A nanobody against a bacterial helix-hairpin-helix protein

The target is a bacterial helix-hairpin-helix domain-containing protein: MHTISGRRNHRGAVKAKRSRPPEELQNIPGVGPSLARDLTDLGYDRVSQLRGSDPEQMYQKLCALRGEHIDRCVLYVFRCAVYFAGNSVHDPELLKWWNWKDAK

The starting binder is a nanobody, numbered sequentially along its chain: EVQLLESGGGLVQPGGSLRLSCAASGRTSSIFSMGWFRQAPGKGREFVATIIWIIGKTYYGDSVKGRFTISRDNSKNTAYLQMNSLRAEDTAVYYCAAATIYSGFGRYPEDYDYWGQGTQVTVSS

Modelled complex:
Amino acid sequence: MHTISGRRNHRGAVKAKRSRPPEELQNIPGVGPSLARDLTDLGYDRVSQLRGSDPEQMYQKLCALRGEHIDRCVLYVFRCAVYFAGNSVHDPELLKWWNWKDAK
Amino acid sequence: EVQLLESGGGLVQPGGSLRLSCAASGRTSSIFSMGWFRQAPGKGREFVATIIWIIGKTYYGDSVKGRFTISRDNSKNTAYLQMNSLRAEDTAVYYCAAATIYSGFGRYPEDYDYWGQGTQVTVSS
Repeated sequence: MHTISGRRNHRGAVKAKRSRPPEELQNIPGVGPSLARDLTDLGYDRVSQLRGSDPEQMYQKLCALRGEHIDRCVLYVFRCAVYFAGNSVHDPELLKWWNWKDAK
Repeated sequence: EVQLLESGGGLVQPGGSLRLSCAASGRTSSIFSMGWFRQAPGKGREFVATIIWIIGKTYYGDSVKGRFTISRDNSKNTAYLQMNSLRAEDTAVYYCAAATIYSGFGRYPEDYDYWGQGTQVTVSS
């Protein structure tokens, strides 16, 4: 187990200083390296940590963290992500992040 | 918090129709889904229907599919359950429920955070 500096030679011991997003997060539909980094910056490094999160608050926090307007499609991906993480069985249509656009 | 108020229950003949309404008030912007459950005497709450509020996607219990329709009016924060072709087996107290957590399809009572007081539907021959 490698968690702190001064650990043995396995690359896992230095993962805390790497800026690469966790590959697990990229299993989420619509999440590539850029959005996985955004999720890491919001405090998520595993899919299971999204369970019970409020995607509206995630989006608002990201906008505040970046100090800029973020495309609303990111909110739709966050809605899909929280749904993905919160369920063991999925409706395939709800794994399409664009289907999380507000109705009307 | 969210408060839910059901209306529209009553007595109806087999084959008849009723429409239930569930008006939400309070922190309604946090609602993920609204649904209906029903409970006959001596039984647990049975899933009837749910609607994912933001996207309008609907799901139904097998016993009501094709006969019941759930819908919403976002401007009134109100969900509706149109019940057609009613049968004696549909007699129950109908409960509106709301969830604020993105988990489950809303098929289990545990998926819902807020509940109405219920409205009686009686289908009598």

All structures and binding outcomes here come from computation rather than experiment.

The first mutant is S103T+F105Q, in the binder's CDR3. Ser103 grazes the target's Gly86 and Asn87, while Phe105 rests against its His90 and Asp91. With these replacements, predicted affinity falls sharply. No reliable complex emerges, and the added branch at 103 cannot be judged apart from the lost ring at 105.

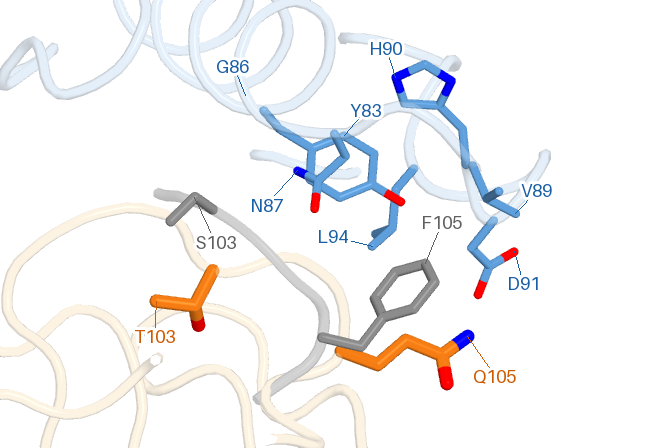
S103T+F105Q is laid onto the earlier pose near the target's Gly86, Asn87, His90 and Asp91, with old side chains gray, new ones orange and target residues blue. In every panel, a dashed line is a polar contact in that particular model; a bond that most other predictions lack is treated as absent in the text.

I52L+Y59P+F105L replaces CDR2's Ile52, which brushes the target's Leu94 and Trp100, and Tyr59, which hydrogen-bonds to its Asp91, along with Phe105. The combination seems to diminish modelled affinity greatly, and the binder finds no dependable placement. Proline removes a hydroxyl and may distort the backbone, but any of the replacements could be responsible.

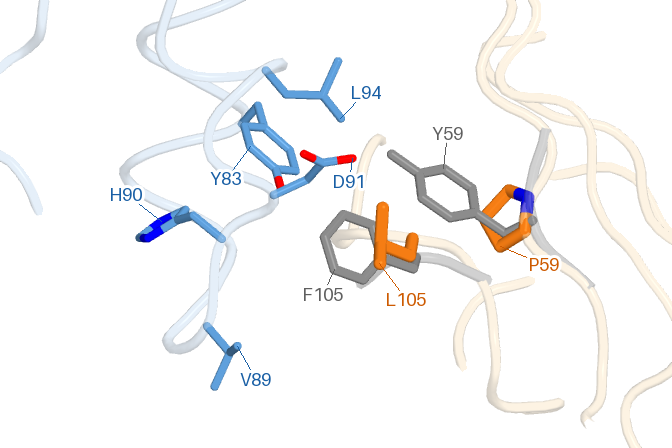
F105L and Y59P are laid onto the earlier pose near the target's His90, Asp91 and Leu94.

Y102L changes a CDR3 tyrosine that lies against the target's Pro55, Arg79, Val82, Tyr83 and Trp100. The model suggests that this leaves affinity far lower than before. The pose becomes uncertain, probably because leucine, although hydrophobic, lacks the reach and flat face to span this patch.

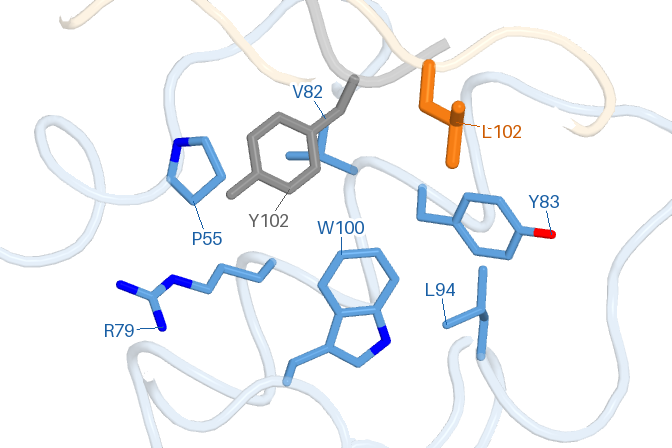
Y102L is shown with the target's Pro55, Arg79, Val82, Tyr83 and Trp100.

F32M+S103Y alters CDR1's Phe32, which contacts the target's Trp100, and the lightly engaged Ser103. Under this pair, predicted binding is much worse, with no trustworthy arrangement of the two proteins. Either losing an aromatic contact or crowding the target's Gly86 could account for it.

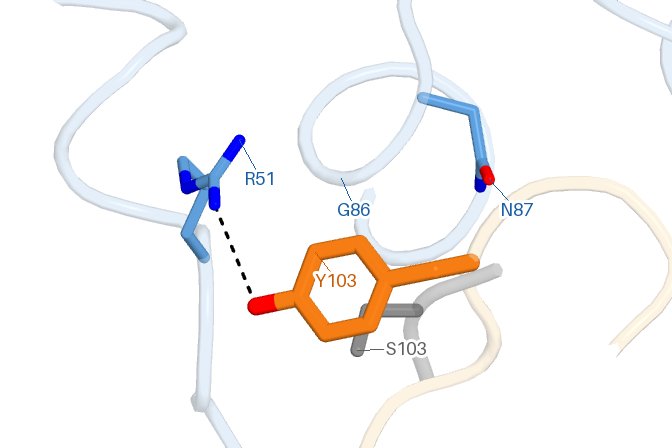
S103Y is shown with the target's Arg51, Gly86 and Asn87.

F105V alone removes the binder's ring from beside the target's His90 and Asp91. Predicted binding by this mutant surpasses that of the starting design, making it the current lead. Val105 meets the target's Tyr83 instead, although the binder's Gly104 loses its backbone hydrogen bond to the target's Asn87. The ring is evidently dispensable, and a smaller side chain may let the loop settle more comfortably.

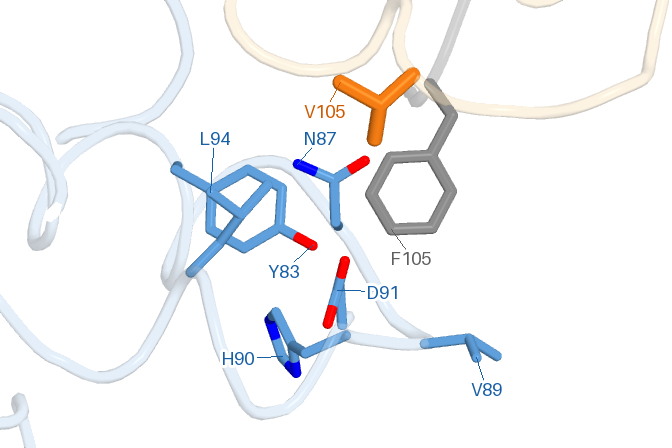
F105V is shown with the target's Tyr83, Asn87, His90 and Asp91.

I55V shortens a CDR2 side chain that touches the target's Trp100. With this replacement, computed affinity drops steeply. Val55 reaches Leu94, Asn99 and Trp100, and the binder's Lys57 gains a salt bridge to the target's Asp91. However, the binder's Ile54 leaves the target's Asp102, and its Tyr102 loses a backbone hydrogen bond to Asn87. These mixed changes do not clearly explain so large a decline.

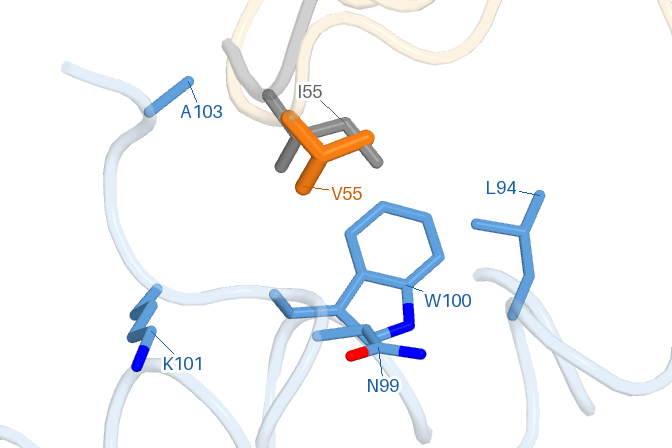
I55V is shown with the target's Leu94, Asn99 and Trp100.

I54T changes a CDR2 residue that sits against the target's Arg79 and Asp102 and shares a backbone hydrogen bond with its Ala103. The replacement appears to weaken predicted binding severely, leaving no credible pose. Threonine may be too short to cover the surface beside Arg79.

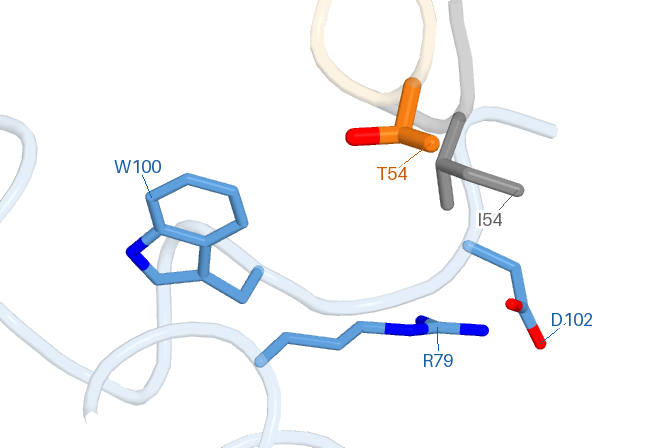
I54T is shown with the target's Arg79, Trp100 and Asp102.

I54H+S103E+V105M replaces the same Ile54, together with Ser103 near the target's Gly86 and Asn87, and Val105 against its Tyr83. The model suggests that affinity ends up higher than before, and this mutant becomes the current lead. His54 hydrogen-bonds to the target's Arg79 and lies against both it and Trp100. Glu103 forms a salt bridge with Arg51 and contacts Gly86, while Met105 has no lasting partner. Elsewhere, the binder's Arg27 and Ser30 make a salt bridge and a hydrogen bond, respectively, to the target's Asp54. Binder Phe32 gains target Tyr83, and binder Tyr59 loses its packing against Asp91. Polar partners for the target's arginines plausibly help, but no single replacement can take the credit.

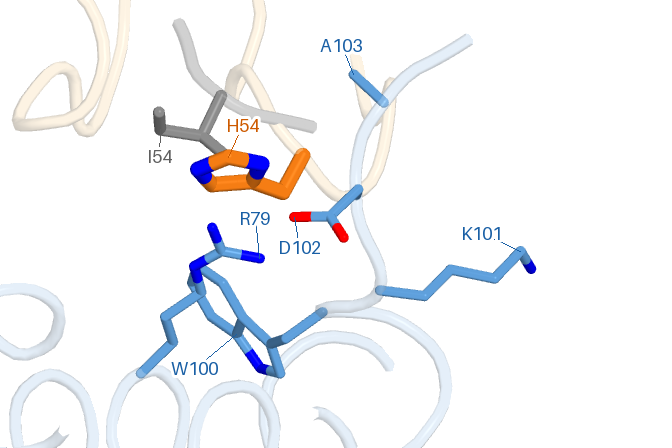
I54H is shown with the target's Arg79, Trp100, Asp102 and Ala103.

F32I removes the binder ring that now contacts the target's Tyr83 and Trp100. Under this replacement, binding is expected to be far worse. Ile32 only skims Trp100, which suggests that bridging these aromatic residues takes a broad ring rather than hydrophobicity alone.

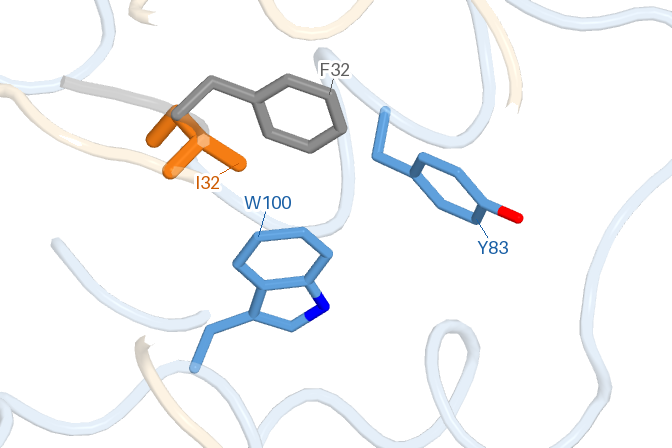
F32I is shown with the target's Tyr83 and Trp100.

I55V+D113N shortens the binder's Ile55, now against the target's Leu94, Asn99 and Trp100, and neutralizes CDR3's Asp113, which has no persistent target contact. Modelled binding exceeds that of the current lead, so both replacements are carried forward. Val55 keeps the same partners and Asn113 gains none, leaving the improvement unexplained by contacts. Since I55V fared badly earlier, its effect may depend on the surrounding sequence, or D113N may supply the gain indirectly.

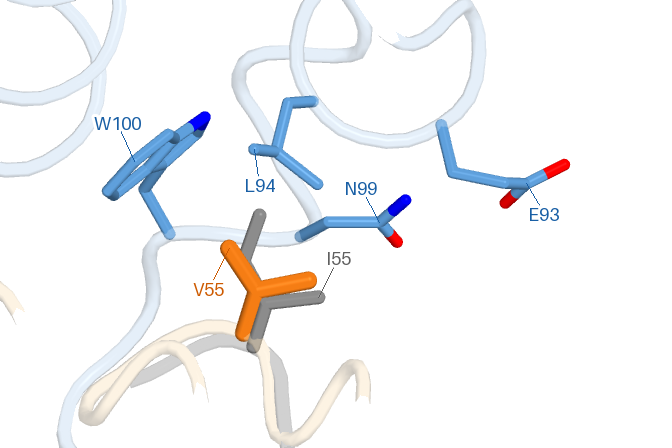
I55V is shown with the target's Glu93, Leu94, Asn99 and Trp100.

V55P puts proline in place of the binder's valine beside the target's Leu94, Asn99 and Trp100. Predicted affinity holds about steady, and the current lead stays. Pro55 keeps those neighbors, apparently serving as another compact nonpolar side chain. The binder's His54 gains a hydrogen bond to the backbone of the target's Ala103 but leaves Trp100, while its Ile52 and Lys57 withdraw from Leu94.

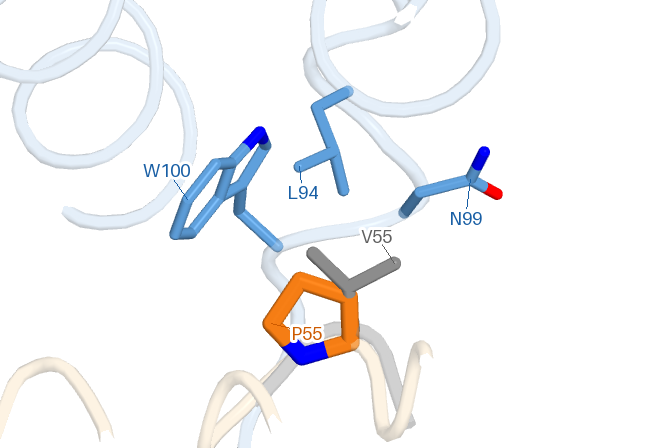
V55P is shown with the target's Leu94, Asn99 and Trp100.

Y59Q replaces the binder tyrosine that hydrogen-bonds to the target's Asp91. This seems to leave computed affinity essentially intact, and valine 55 and tyrosine 59 both remain in the current lead. Gln59 makes no stable contact, and the binder's Ile52 loses the target's Leu94. The binder's Lys57 settles against Asp91, perhaps compensating for the missing hydrogen bond.

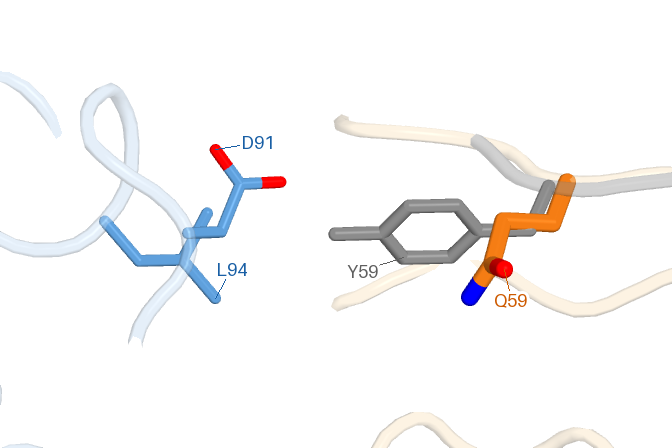
Y59Q is shown with the target's Asp91 and Leu94.

Y102E+E103I+G104T rewrites a stretch of CDR3. Tyr102 covers the patch around the target's Tyr83, Glu103 pairs with its Arg51, and the backbones of Tyr102 and Gly104 hydrogen-bond to its Asn87. The model puts affinity far lower than before and yields no convincing complex. Losing the ring, the salt bridge and glycine's flexibility together could well dislodge the loop, though their shares are unknown.

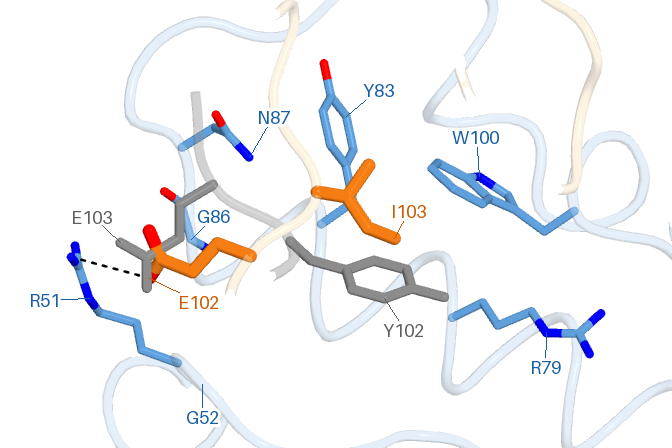
Y102E and E103I are shown with the target's Arg51, Arg79, Tyr83, Asn87 and Trp100.

H54R replaces the binder histidine that hydrogen-bonds to the target's Arg79 and touches its Trp100. Under this change, predicted binding is much worse. Arg54 still contacts both and adds a salt bridge to the target's Glu56, but its positive charge sits close to that of Arg79. Repulsion probably outweighs the new pairing, whereas histidine can remain neutral.

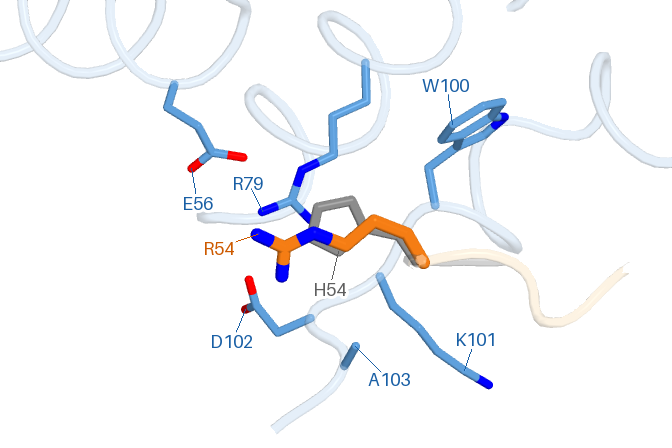
H54R is shown with the target's Glu56, Arg79 and Trp100.

Y102N puts a small amide in place of the binder ring spanning the target's Pro55, Arg79, Val82, Tyr83 and Trp100. Computed binding trails that of the current lead by a wide margin. Asn102 retains only Tyr83 and the backbone hydrogen bond to Asn87, and the binder's Phe32 shifts from Tyr83 toward Pro55 and Val82. As with leucine, the likely problem is a side chain too small for the patch.

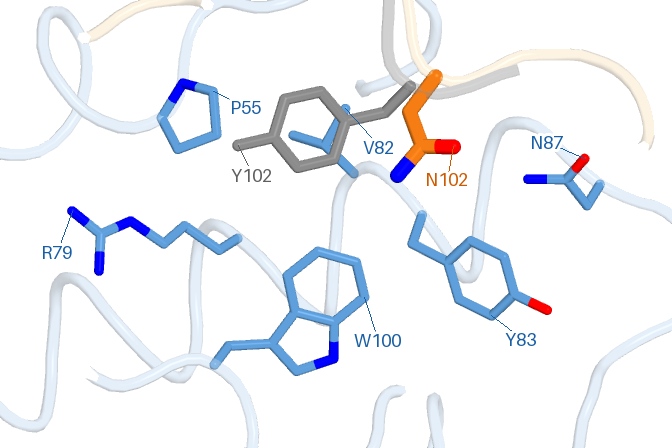
Y102N is shown with the target's Pro55, Arg79, Val82, Tyr83, Asn87 and Trp100.

I52F+E103R enlarges the binder's Ile52, which lies against the target's Leu94 and Trp100, and reverses the charge of Glu103, the partner of target Arg51. Predicted affinity falls a long way, and no well-defined pose remains. Repulsion from Arg51 and crowding at position 52 are both plausible causes.

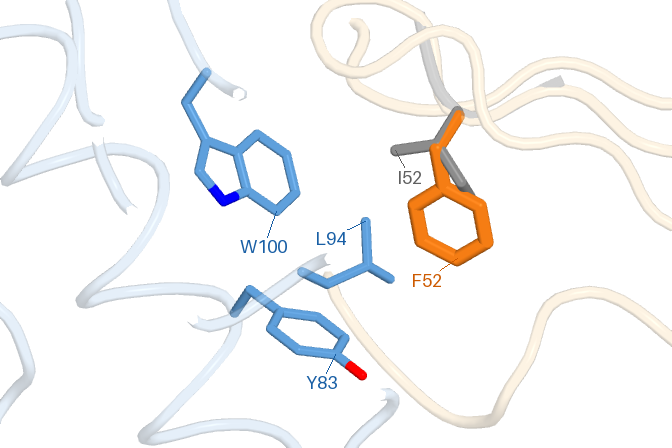
I52F is shown with the target's Tyr83, Leu94 and Trp100.

S29G+I52N changes CDR1's Ser29, in glancing contact with the target's Glu56, and makes the nonpolar Ile52 polar. The pair seems to diminish modelled affinity. Gly29 still skims Glu56, while Asn52 keeps Trp100 but loses Leu94. The binder's Lys57 also leaves Leu94, and its framework Asn74 loses a backbone hydrogen bond to the target's Lys104. Poorer hydrophobic coverage may be the cause, although glycine could also loosen CDR1.

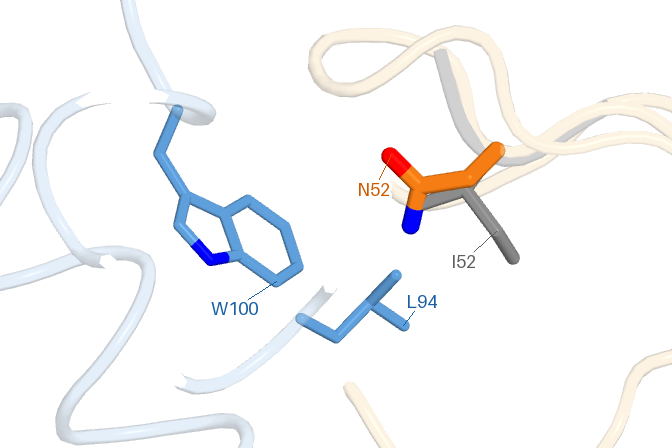
I52N is shown with the target's Leu94 and Trp100.

The best design overall carries I54H+I55V+S103E+F105M+D113N and is predicted to bind far better than the starting nanobody, with a confidently modelled interface: EVQLLESGGGLVQPGGSLRLSCAASGRTSSIFSMGWFRQAPGKGREFVATIIWHVGKTYYGDSVKGRFTISRDNSKNTAYLQMNSLRAEDTAVYYCAAATIYEGMGRYPEDYNYWGQGTQVTVSS

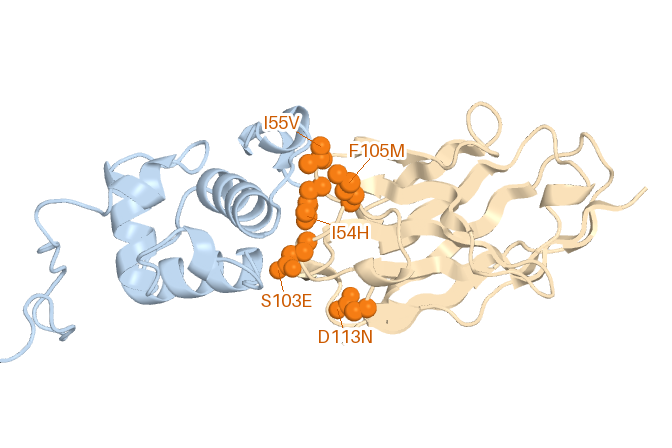
The final complex shows the target in pale blue and the binder in pale orange, with side chains that differ from the start as orange spheres.

The predictions favor a binder that covers the target's hydrophobic surface around Tyr83 and Trp100 with aromatic rings, supplied by Tyr102 and Phe32. Smaller or aliphatic substitutes fare poorly at both. Nonpolar side chains suit the adjoining Leu94 and Trp100: isoleucine at binder position 52, though its alternatives appear only in combinations, and valine or proline at 55 in the final sequence context.

Around this core, the favored design offers His54 to the target's Arg79 and Glu103 to its Arg51, replacements whose benefit is seen only jointly with Met105. Binder Ser30 meets target Asp54, Lys57 meets Asp91, the CDR3 backbone at 102 and 104 holds Asn87, and framework Asn74 engages Ala103 and Lys104. Positions 59 and 105 can do without their rings. The predictions argue against shrinking the central aromatics, placing a short polar side chain at 54, or bringing positive charge up to Arg79 and, less certainly, Arg51.